# Fitting a nanobody to a YdaS family helix-turn-helix protein

The site on this YdaS family helix-turn-helix protein from Burkholderiales poses a problem of mixed chemistry. A loop carrying a proline and adjacent aspartates runs into a helical stretch with adjacent tryptophans. A binder has to cover bulky rings while accommodating the carboxylates and backbone groups beside them, which pay a price if they lose water without gaining a partner.

Target sequence: MSTHNPSVPAIQEAIRRAGGTQSALARLLGKKQPHIYKWLHSRNPLRPENCRAIELATGVRRQDLRPDDWWVHWPELAAPAQTPTQEAEHA

Starting nanobody (VHH): QVQLQESGGGTVQPGGSLKLSCSAAPESSYIITSMGWFRQAPGQEREFVAGISWRSGSTYYADSVKGRFTISRDNAMNAVYLQMNSVKAEDTAVYYCAASVRPRSSSYPYLELYWGQGTQVTVSS

Predicted complex (target, then binder):
């Protein structure tokens, strides 16, 4: 059965930014590598709090981690571009 | 650029019903991930009303409209609908259709957000 988790492509990009391994991303987040493995193999999208943690650590946007429903969790990110919530840069 | 066309706005009495429609023009350069509705009353910020995941069909509602509004979709028509029942004066606003999409050819799955021009809903007292 195909497990469909829309977060996986953006988690993979976060891994690339962290240095290319699941262990590297885990270290940035204060977690262990099996935690990242579980995210990649979950049937569910990544939980909102983990989306925020990945964004802070890697710059991968929360919206990209939950492409099907991000505006439910963060409707303020849907505002027109006059709301500069990204003044706090990532990196 | 994704173009969205809303229709169905107008005047409705309190307790009445109205159905909004929105379609995305056919475009092979993007993939729709979700569509939904926001609204904005004069002097207020735009607020989320309802959304629907394009792949799963899961629906989401702001607390202020739960039980009264129903969102639905037609994937073949690239269309989303908002059935508004039991409307109240506070539902008066410009309603904006929104589409969350990603470019088909992008190697990074980033999202873009597009808006319709808006359709006025007025609940007369």

Numbering is sequential along each chain and follows no antibody scheme. All structures here are computed, so every effect on binding is a prediction and none is a measurement.

In the starting model, the target's Trp71 is surrounded by the binder's Ser34, Phe38, Ala98, Ser100 and Leu113. The binder's CDR1 and CDR2 meet the target's Pro67, Asp68 and Asp69, while CDR3 extends across Arg61, Gln63 and Asp64 to the helix bearing Pro9 and Glu13. Mutations are always in the binder. Each design is built on and compared with the template, meaning the best design so far.

## p.Ser100Lys

With p.Ser100Lys in CDR3, the design is a much poorer predicted binder than the starting template. The original serine hydrogen bonds to the target's Trp70 and rests against Trp71, whereas the lysine variant has no reliable modelled placement on the target. A long, charged side chain probably cannot fit where a small hydroxyl sits among the rings. The template keeps its serine.

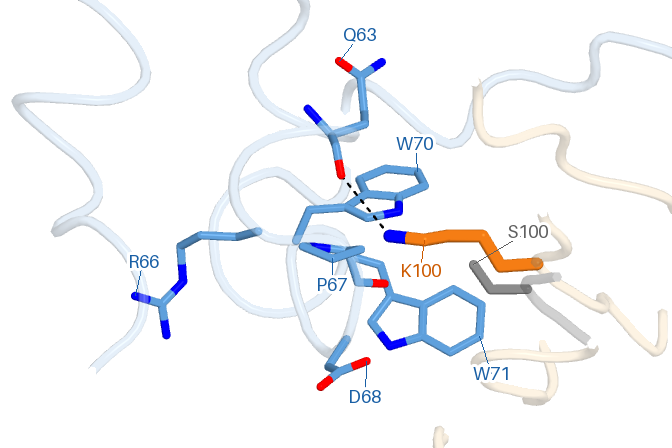
Close-up of p.Ser100Lys, with the old side chain in gray, the new one in orange, and target residues including Pro67, Trp70 and Trp71 in blue. These views use one predicted model apiece and draw its polar contacts as dashes; the text counts only contacts that most of the models share.

## p.Leu111Ser

The CDR3 mutation p.Leu111Ser gives a poorer predicted binder and is set aside. Leucine lies against the target's Gln63 and Pro67, while its backbone hydrogen bonds to Arg61 and Asp64. Serine preserves those bonds, still touches Gln63 and adds a hydrogen bond to the Gln63 backbone, but it loses Pro67. The new polar contact seems an inadequate trade for nonpolar cover over the proline ring.

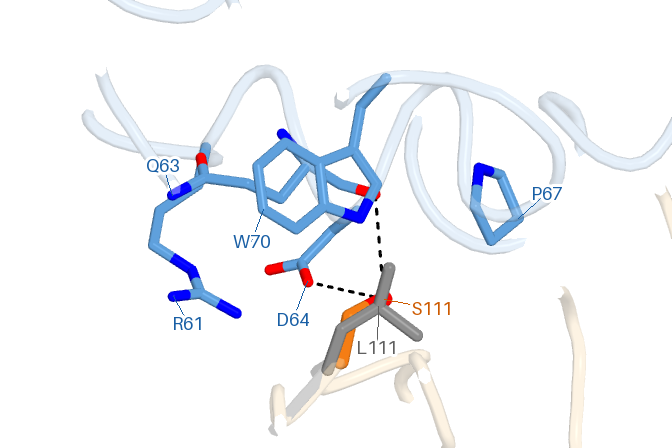
The p.Leu111Ser site with target residues Arg61, Gln63, Asp64, Pro67 and Trp70.

## p.Arg55Trp

After p.Arg55Trp in CDR2, the design is neither a better nor a poorer predicted binder. Arginine forms a salt bridge with the target's Asp68, and tryptophan gives this up to lean on His4. Either the ring contact compensates or the salt bridge contributes little, as is common for ion pairs near solvent. The template is unchanged.

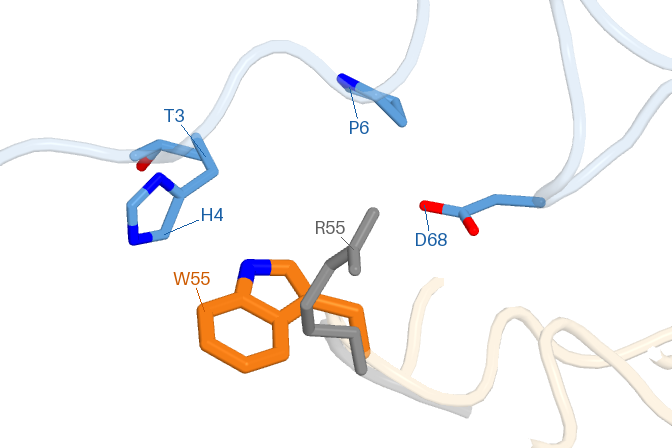
Binder mutation p.Arg55Trp shown with the target's Thr3, His4, Pro6 and Asp68.

## p.Gly51Ser

Introducing p.Gly51Ser into CDR2 produces a better predicted binder, which becomes the template. Glycine only grazes the target's Trp71, but serine both presses against it and hydrogen bonds to it. Nearby, the binder's Ser34 gains a hydrogen bond to Trp71, and its Ser53 gains one to the backbone of the target's Asp68. The small polar side chain appears to fill a gap beside the indole and may help its neighbours settle.

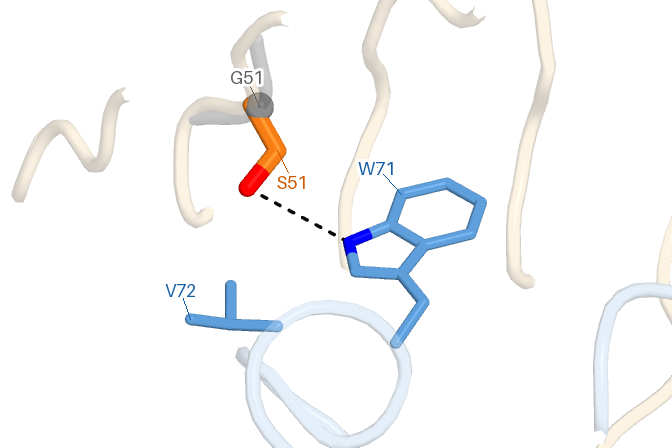
View of p.Gly51Ser alongside the target's Trp71 and Val72.

## p.Ser100Pro/p.Ser107Gly

Together, the CDR3 mutations p.Ser100Pro/p.Ser107Gly yield a comparable predicted binder, and neither is kept. Proline gives up serine's hydrogen bond to the target's Trp70 but sits against both Trp70 and Trp71. Binder position 107 has no persistent target contact as serine or glycine. Elsewhere, the binder's Ser34 loses its hydrogen bond to Trp71 and its Leu111 loses contact with Asp64.

Compact ring packing may substitute for the hydroxyl at position 100, although the accompanying glycine prevents a clean attribution. Set beside the lysine result, this suggests that fit matters more here than a particular hydrogen bond.

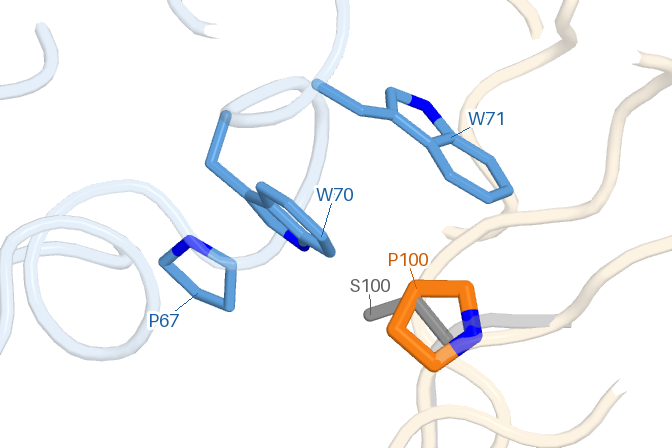
The p.Ser100Pro mutation with target residues Pro67, Trp70 and Trp71.

## p.Ser34Ala/p.Tyr60Leu

A much poorer predicted binder results from p.Ser34Ala/p.Tyr60Leu, so the template stands. The binder's Ser34, in CDR1, touches the target's Trp71 and hydrogen bonds to it and to the Asp68 backbone. Its Tyr60, in CDR2, hydrogen bonds to the target's Asp69 and covers Asp69 and Val72. The double mutant lacks both hydroxyls and the aromatic ring, and it finds no dependable binding arrangement. This design alone cannot show which loss matters more.

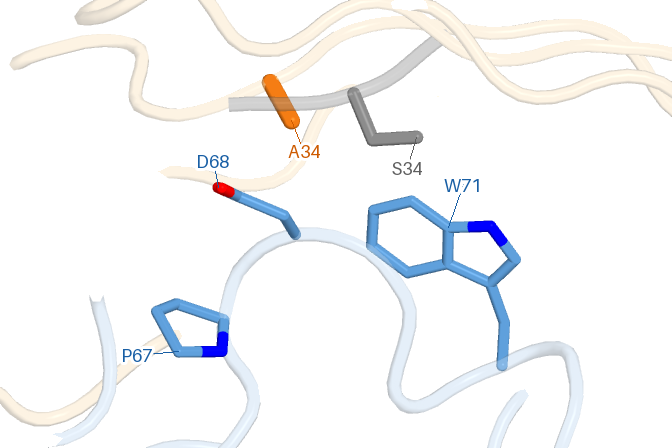
Close-up of p.Ser34Ala with the target's Pro67, Asp68 and Trp71.

## p.Leu111Val

The design carrying p.Leu111Val is a better predicted binder and takes over as the template. Valine retains the backbone hydrogen bonds to the target's Arg61 and Asp64 and stays against Gln63 and Pro67. It exchanges leucine's packing on Asp64 for contact with Trp70, and the binder's Ser100 gains a hydrogen bond to the Pro67 backbone. Unlike serine, valine shortens the side chain while keeping it nonpolar, which plausibly lets CDR3 seat more snugly against the proline and tryptophan.

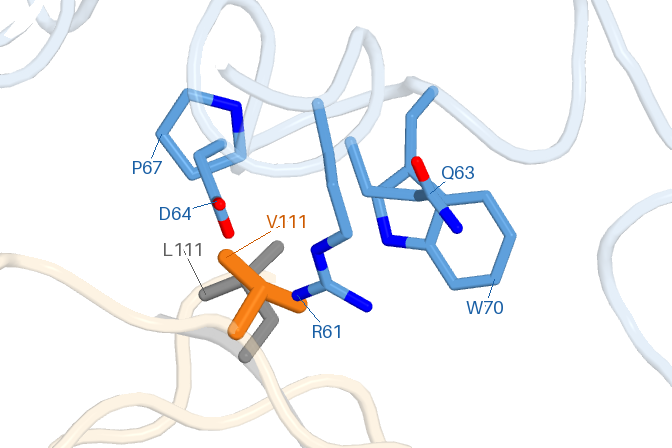
Binder mutation p.Leu111Val among the target's Arg61, Gln63, Asp64, Pro67 and Trp70.

## p.Ser51Tyr

With p.Ser51Tyr, the nanobody is a much poorer predicted binder, and serine stays. Tyrosine spreads over the target's Asp69, Trp71 and Val72 but lacks serine's hydrogen bond to Trp71. The binder's Ser34 and Ser100 also lose their hydrogen bonds to the backbones of the target's Asp68 and Pro67, respectively. A space that suits serine better than glycine is probably too tight for an aromatic ring, which may push the neighbouring loops out of position even as it touches more surface.

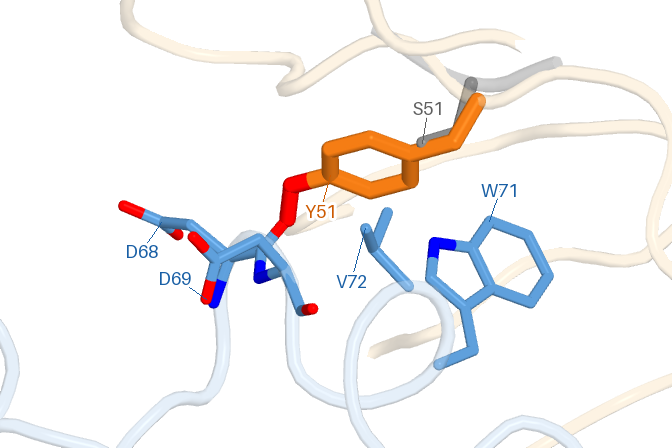
The p.Ser51Tyr site with target residues Asp68, Asp69, Trp71 and Val72.

## p.Leu113Val

Shortening another CDR3 leucine through p.Leu113Val leaves an essentially equivalent predicted binder. Leucine reaches the target's Trp70, Trp71 and Ala78, while valine reaches only Trp70. The binder's Ser34 and Ser100 again lose their hydrogen bonds to the target backbone. The contacts do not explain why this costs so little, but they caution against blaming the p.Ser51Tyr result on those bonds alone. Leucine remains in the template.

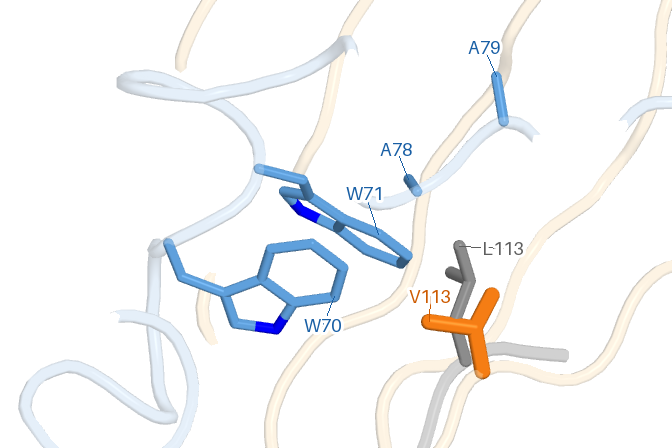
View of p.Leu113Val beside the target's Trp70, Trp71, Ala78 and Ala79.

## p.Thr33Asn

In CDR1, p.Thr33Asn gives a predicted binder on a par with the template and is not adopted. Both side chains lie against the target's Pro67, but only threonine hydrogen bonds to its backbone. The binder's Tyr108 picks up contact with the target's Ala10, while its Ser34 loses packing on Trp71 and its Ser53 loses the bond to the Asp68 backbone. The threonine hydrogen bond appears dispensable, at least while the proline stays covered.

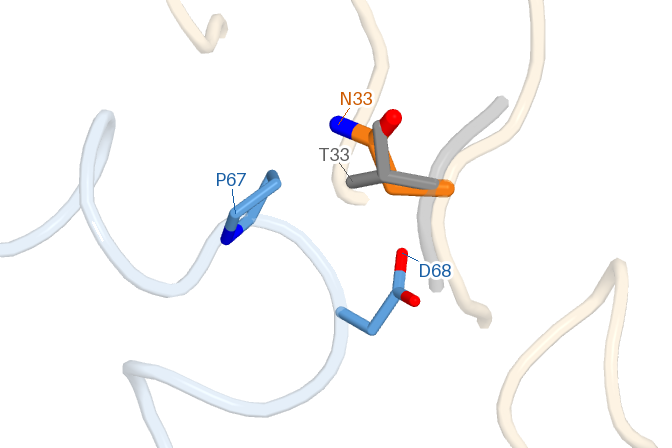
Close-up of p.Thr33Asn with the target's Pro67 and Asp68.

## p.Ser34Asp/p.Arg55Asn

The combination p.Ser34Asp/p.Arg55Asn is a much poorer predicted binder and is dropped. In the current template, the binder's Ser34 hydrogen bonds to the target's Asp68 backbone and touches Trp71. Its Arg55 now lies against the target's Ser2 and hydrogen bonds to the His4 backbone. No convincing complex emerges for the mutant.

Adding a carboxylate near the target's Asp68 and Asp69 while removing a positive charge could well be repulsive. The earlier tolerance of tryptophan at binder position 55 casts suspicion on the new aspartate, but neither mutation is tested alone.

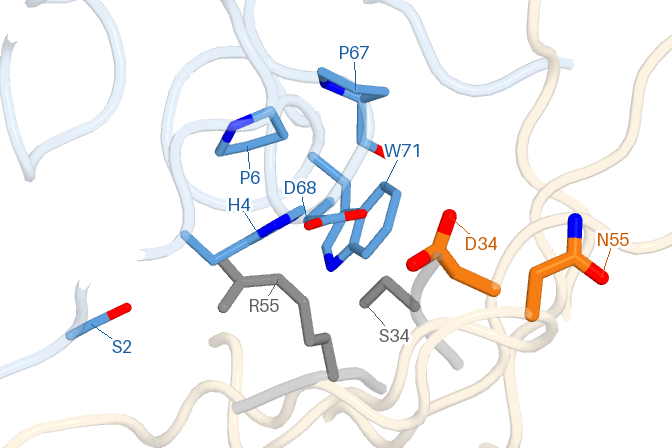
Mutations p.Ser34Asp/p.Arg55Asn with target residues including Ser2, His4, Asp68 and Trp71.

## p.Ala98Pro

At the base of CDR3, p.Ala98Pro makes for a similar predicted binder. Proline rests on the target's Trp71 just as alanine does, and the binder's framework residue Phe38 gains contact with the target's Pro75. Either compact, nonpolar residue seems adequate against the indole. The template retains alanine.

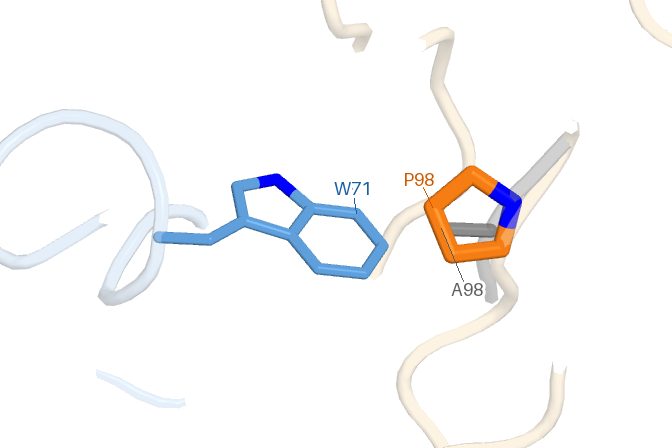
The p.Ala98Pro site next to the target's Trp71.

## p.Tyr108Glu

The p.Tyr108Glu design is about as good a predicted binder as the template, which stays in place. This CDR3 tyrosine lies across the target's Glu13, Val60 and Asp64 and hydrogen bonds to Asp64. Glutamate holds no lasting contact, as might be expected of an acid facing other acids, but the binder's Tyr110 gains a hydrogen bond to the target's Arg17. That bond may compensate, or this part of the interface may contribute less than its contacts suggest.

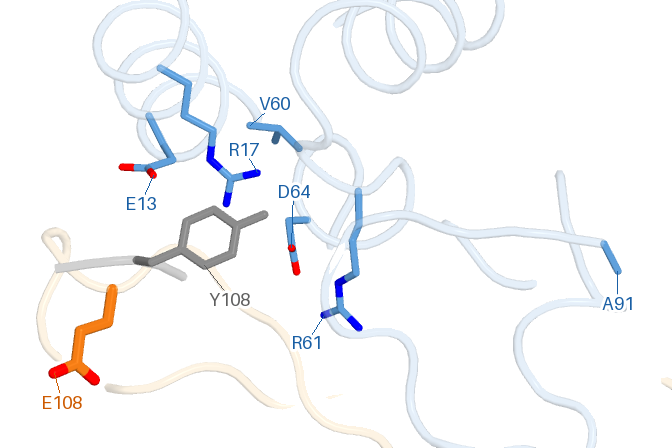
Binder mutation p.Tyr108Glu with target residues including Glu13, Arg17, Val60 and Asp64.

## p.Val111Asn

Making p.Val111Asn gives a much poorer predicted binder, so valine is retained. Asparagine keeps the backbone hydrogen bonds to the target's Arg61 and Asp64 and still touches Gln63, but it loses Pro67 and Trp70. The binder's Ser100 also loses its bond to the Pro67 backbone. Every residue tried at position 111 makes the same backbone bonds, so the differences probably come from the side chain: leucine and valine cover the proline, and polar serine and asparagine do not.

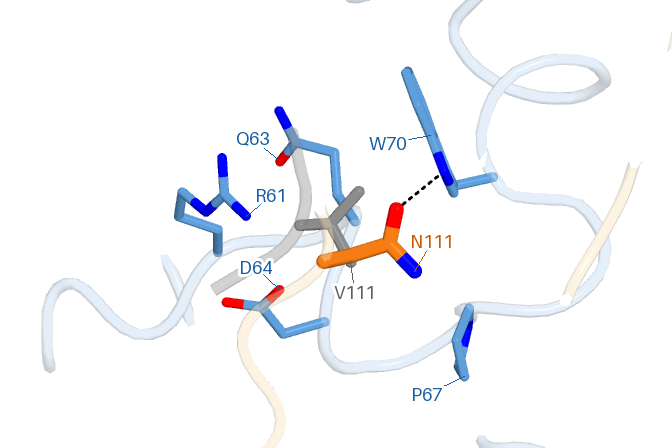
View of p.Val111Asn with the target's Arg61, Gln63, Asp64, Pro67 and Trp70.

## p.Thr33Ser/p.Ser100Gly

Pairing p.Thr33Ser/p.Ser100Gly leads to a much poorer predicted binder, and the template is kept. The binder's Thr33 and Ser100 both hydrogen bond to the target's Pro67 backbone. Thr33 also touches that proline, while Ser100 bonds to Trp70 and lies against Trp71. With both trimmed, the nanobody cannot be placed on the target with any certainty. Since asparagine at 33 and proline at 100 are tolerated in other designs, lost packing or a looser CDR3 is a likelier cause than lost hydrogen bonds, though the two mutations cannot be separated.

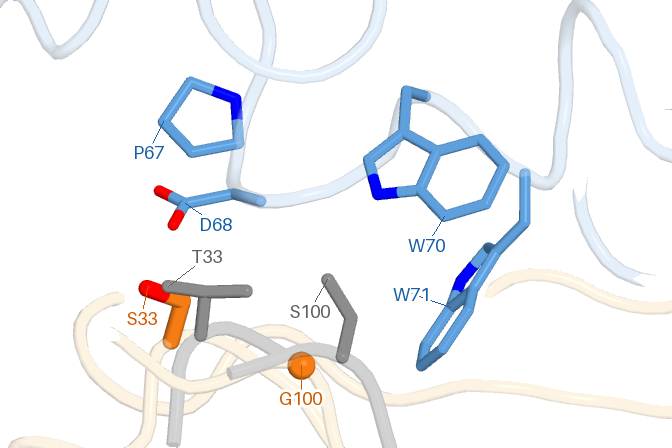
Mutations p.Thr33Ser/p.Ser100Gly with the target's Pro67, Asp68, Trp70 and Trp71.

## p.Thr33Asn/p.Ser34Ala

The CDR1 pair p.Thr33Asn/p.Ser34Ala is a better predicted binder and becomes the template. Asparagine stays against the target's Pro67 without threonine's backbone hydrogen bond. Alanine packs against Asp68, replacing serine's bond to that residue's backbone and its contact with Trp71.

Because p.Thr33Asn alone makes no clear difference on the same template, the gain appears to require the alanine, either by itself or in concert with asparagine. The contacts offer no clear reason, though a methyl group is cheaper to bury than a hydroxyl. The result also points to p.Tyr60Leu as the likelier problem in p.Ser34Ala/p.Tyr60Leu, with the caveat that the backgrounds differ.

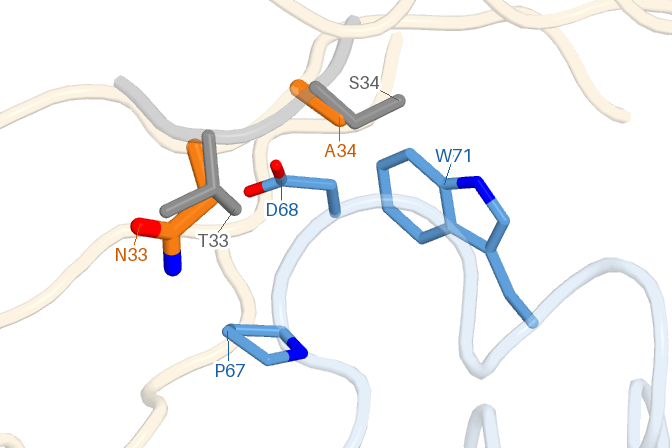
Close-up of p.Thr33Asn/p.Ser34Ala with the target's Pro67, Asp68 and Trp71.

## The resulting nanobody

The best design overall carries p.Thr33Asn/p.Ser34Ala/p.Gly51Ser/p.Leu111Val. It is a much better predicted binder than the starting nanobody, and its interface is modelled with confidence.

Final sequence: QVQLQESGGGTVQPGGSLKLSCSAAPESSYIINAMGWFRQAPGQEREFVASISWRSGSTYYADSVKGRFTISRDNAMNAVYLQMNSVKAEDTAVYYCAASVRPRSSSYPYVELYWGQGTQVTVSS

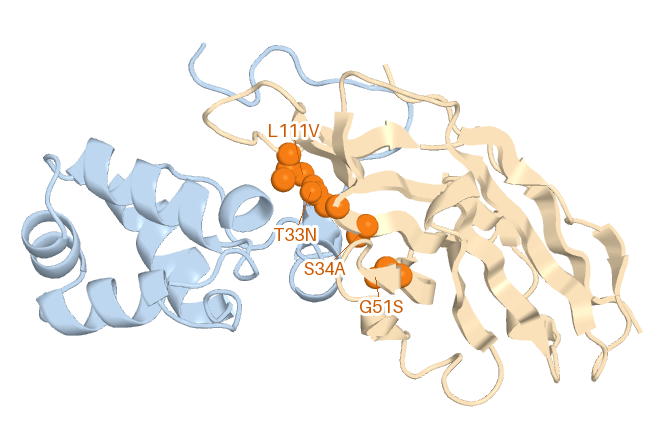
The whole final complex, with the target in pale blue, the binder in pale orange and the side chains that differ from the start as orange spheres.

## What this target wants from a binder

The predictions favor compact side chains fitted closely around the target's Pro67, Trp70 and Trp71. Binder position 111 does best with nonpolar valine, which covers Pro67 and Trp70 while its backbone bonds to Arg61 and Asp64. Position 51 favors serine, small enough to fit beside Trp71 and able to hydrogen bond to it. Position 100 suits serine and seems to accept proline, while Asn33 with Ala34 is the preferred pairing against the target's Pro67 and Asp68.

The binder's Tyr60 is worth preserving over the target's Asp69 and Val72, although the evidence is indirect. Its framework residues Phe38, Phe48 and Trp115 supply further aromatic cover on the target's Trp71, Val72 and Ala78, but their importance is untested. Binder positions 55, 98, 108 and 113 each tolerate a substitution with little predicted change.

The predictions disfavor polar side chains at binder position 111, a bulky ring at 51 and lysine at 100. On the evidence of paired mutations, they also argue against an acid at 34 with loss of Arg55, and against shrinking 33 and 100 together. At this site, an added contact or hydrogen bond appears to help only when the side chain making it suits the space.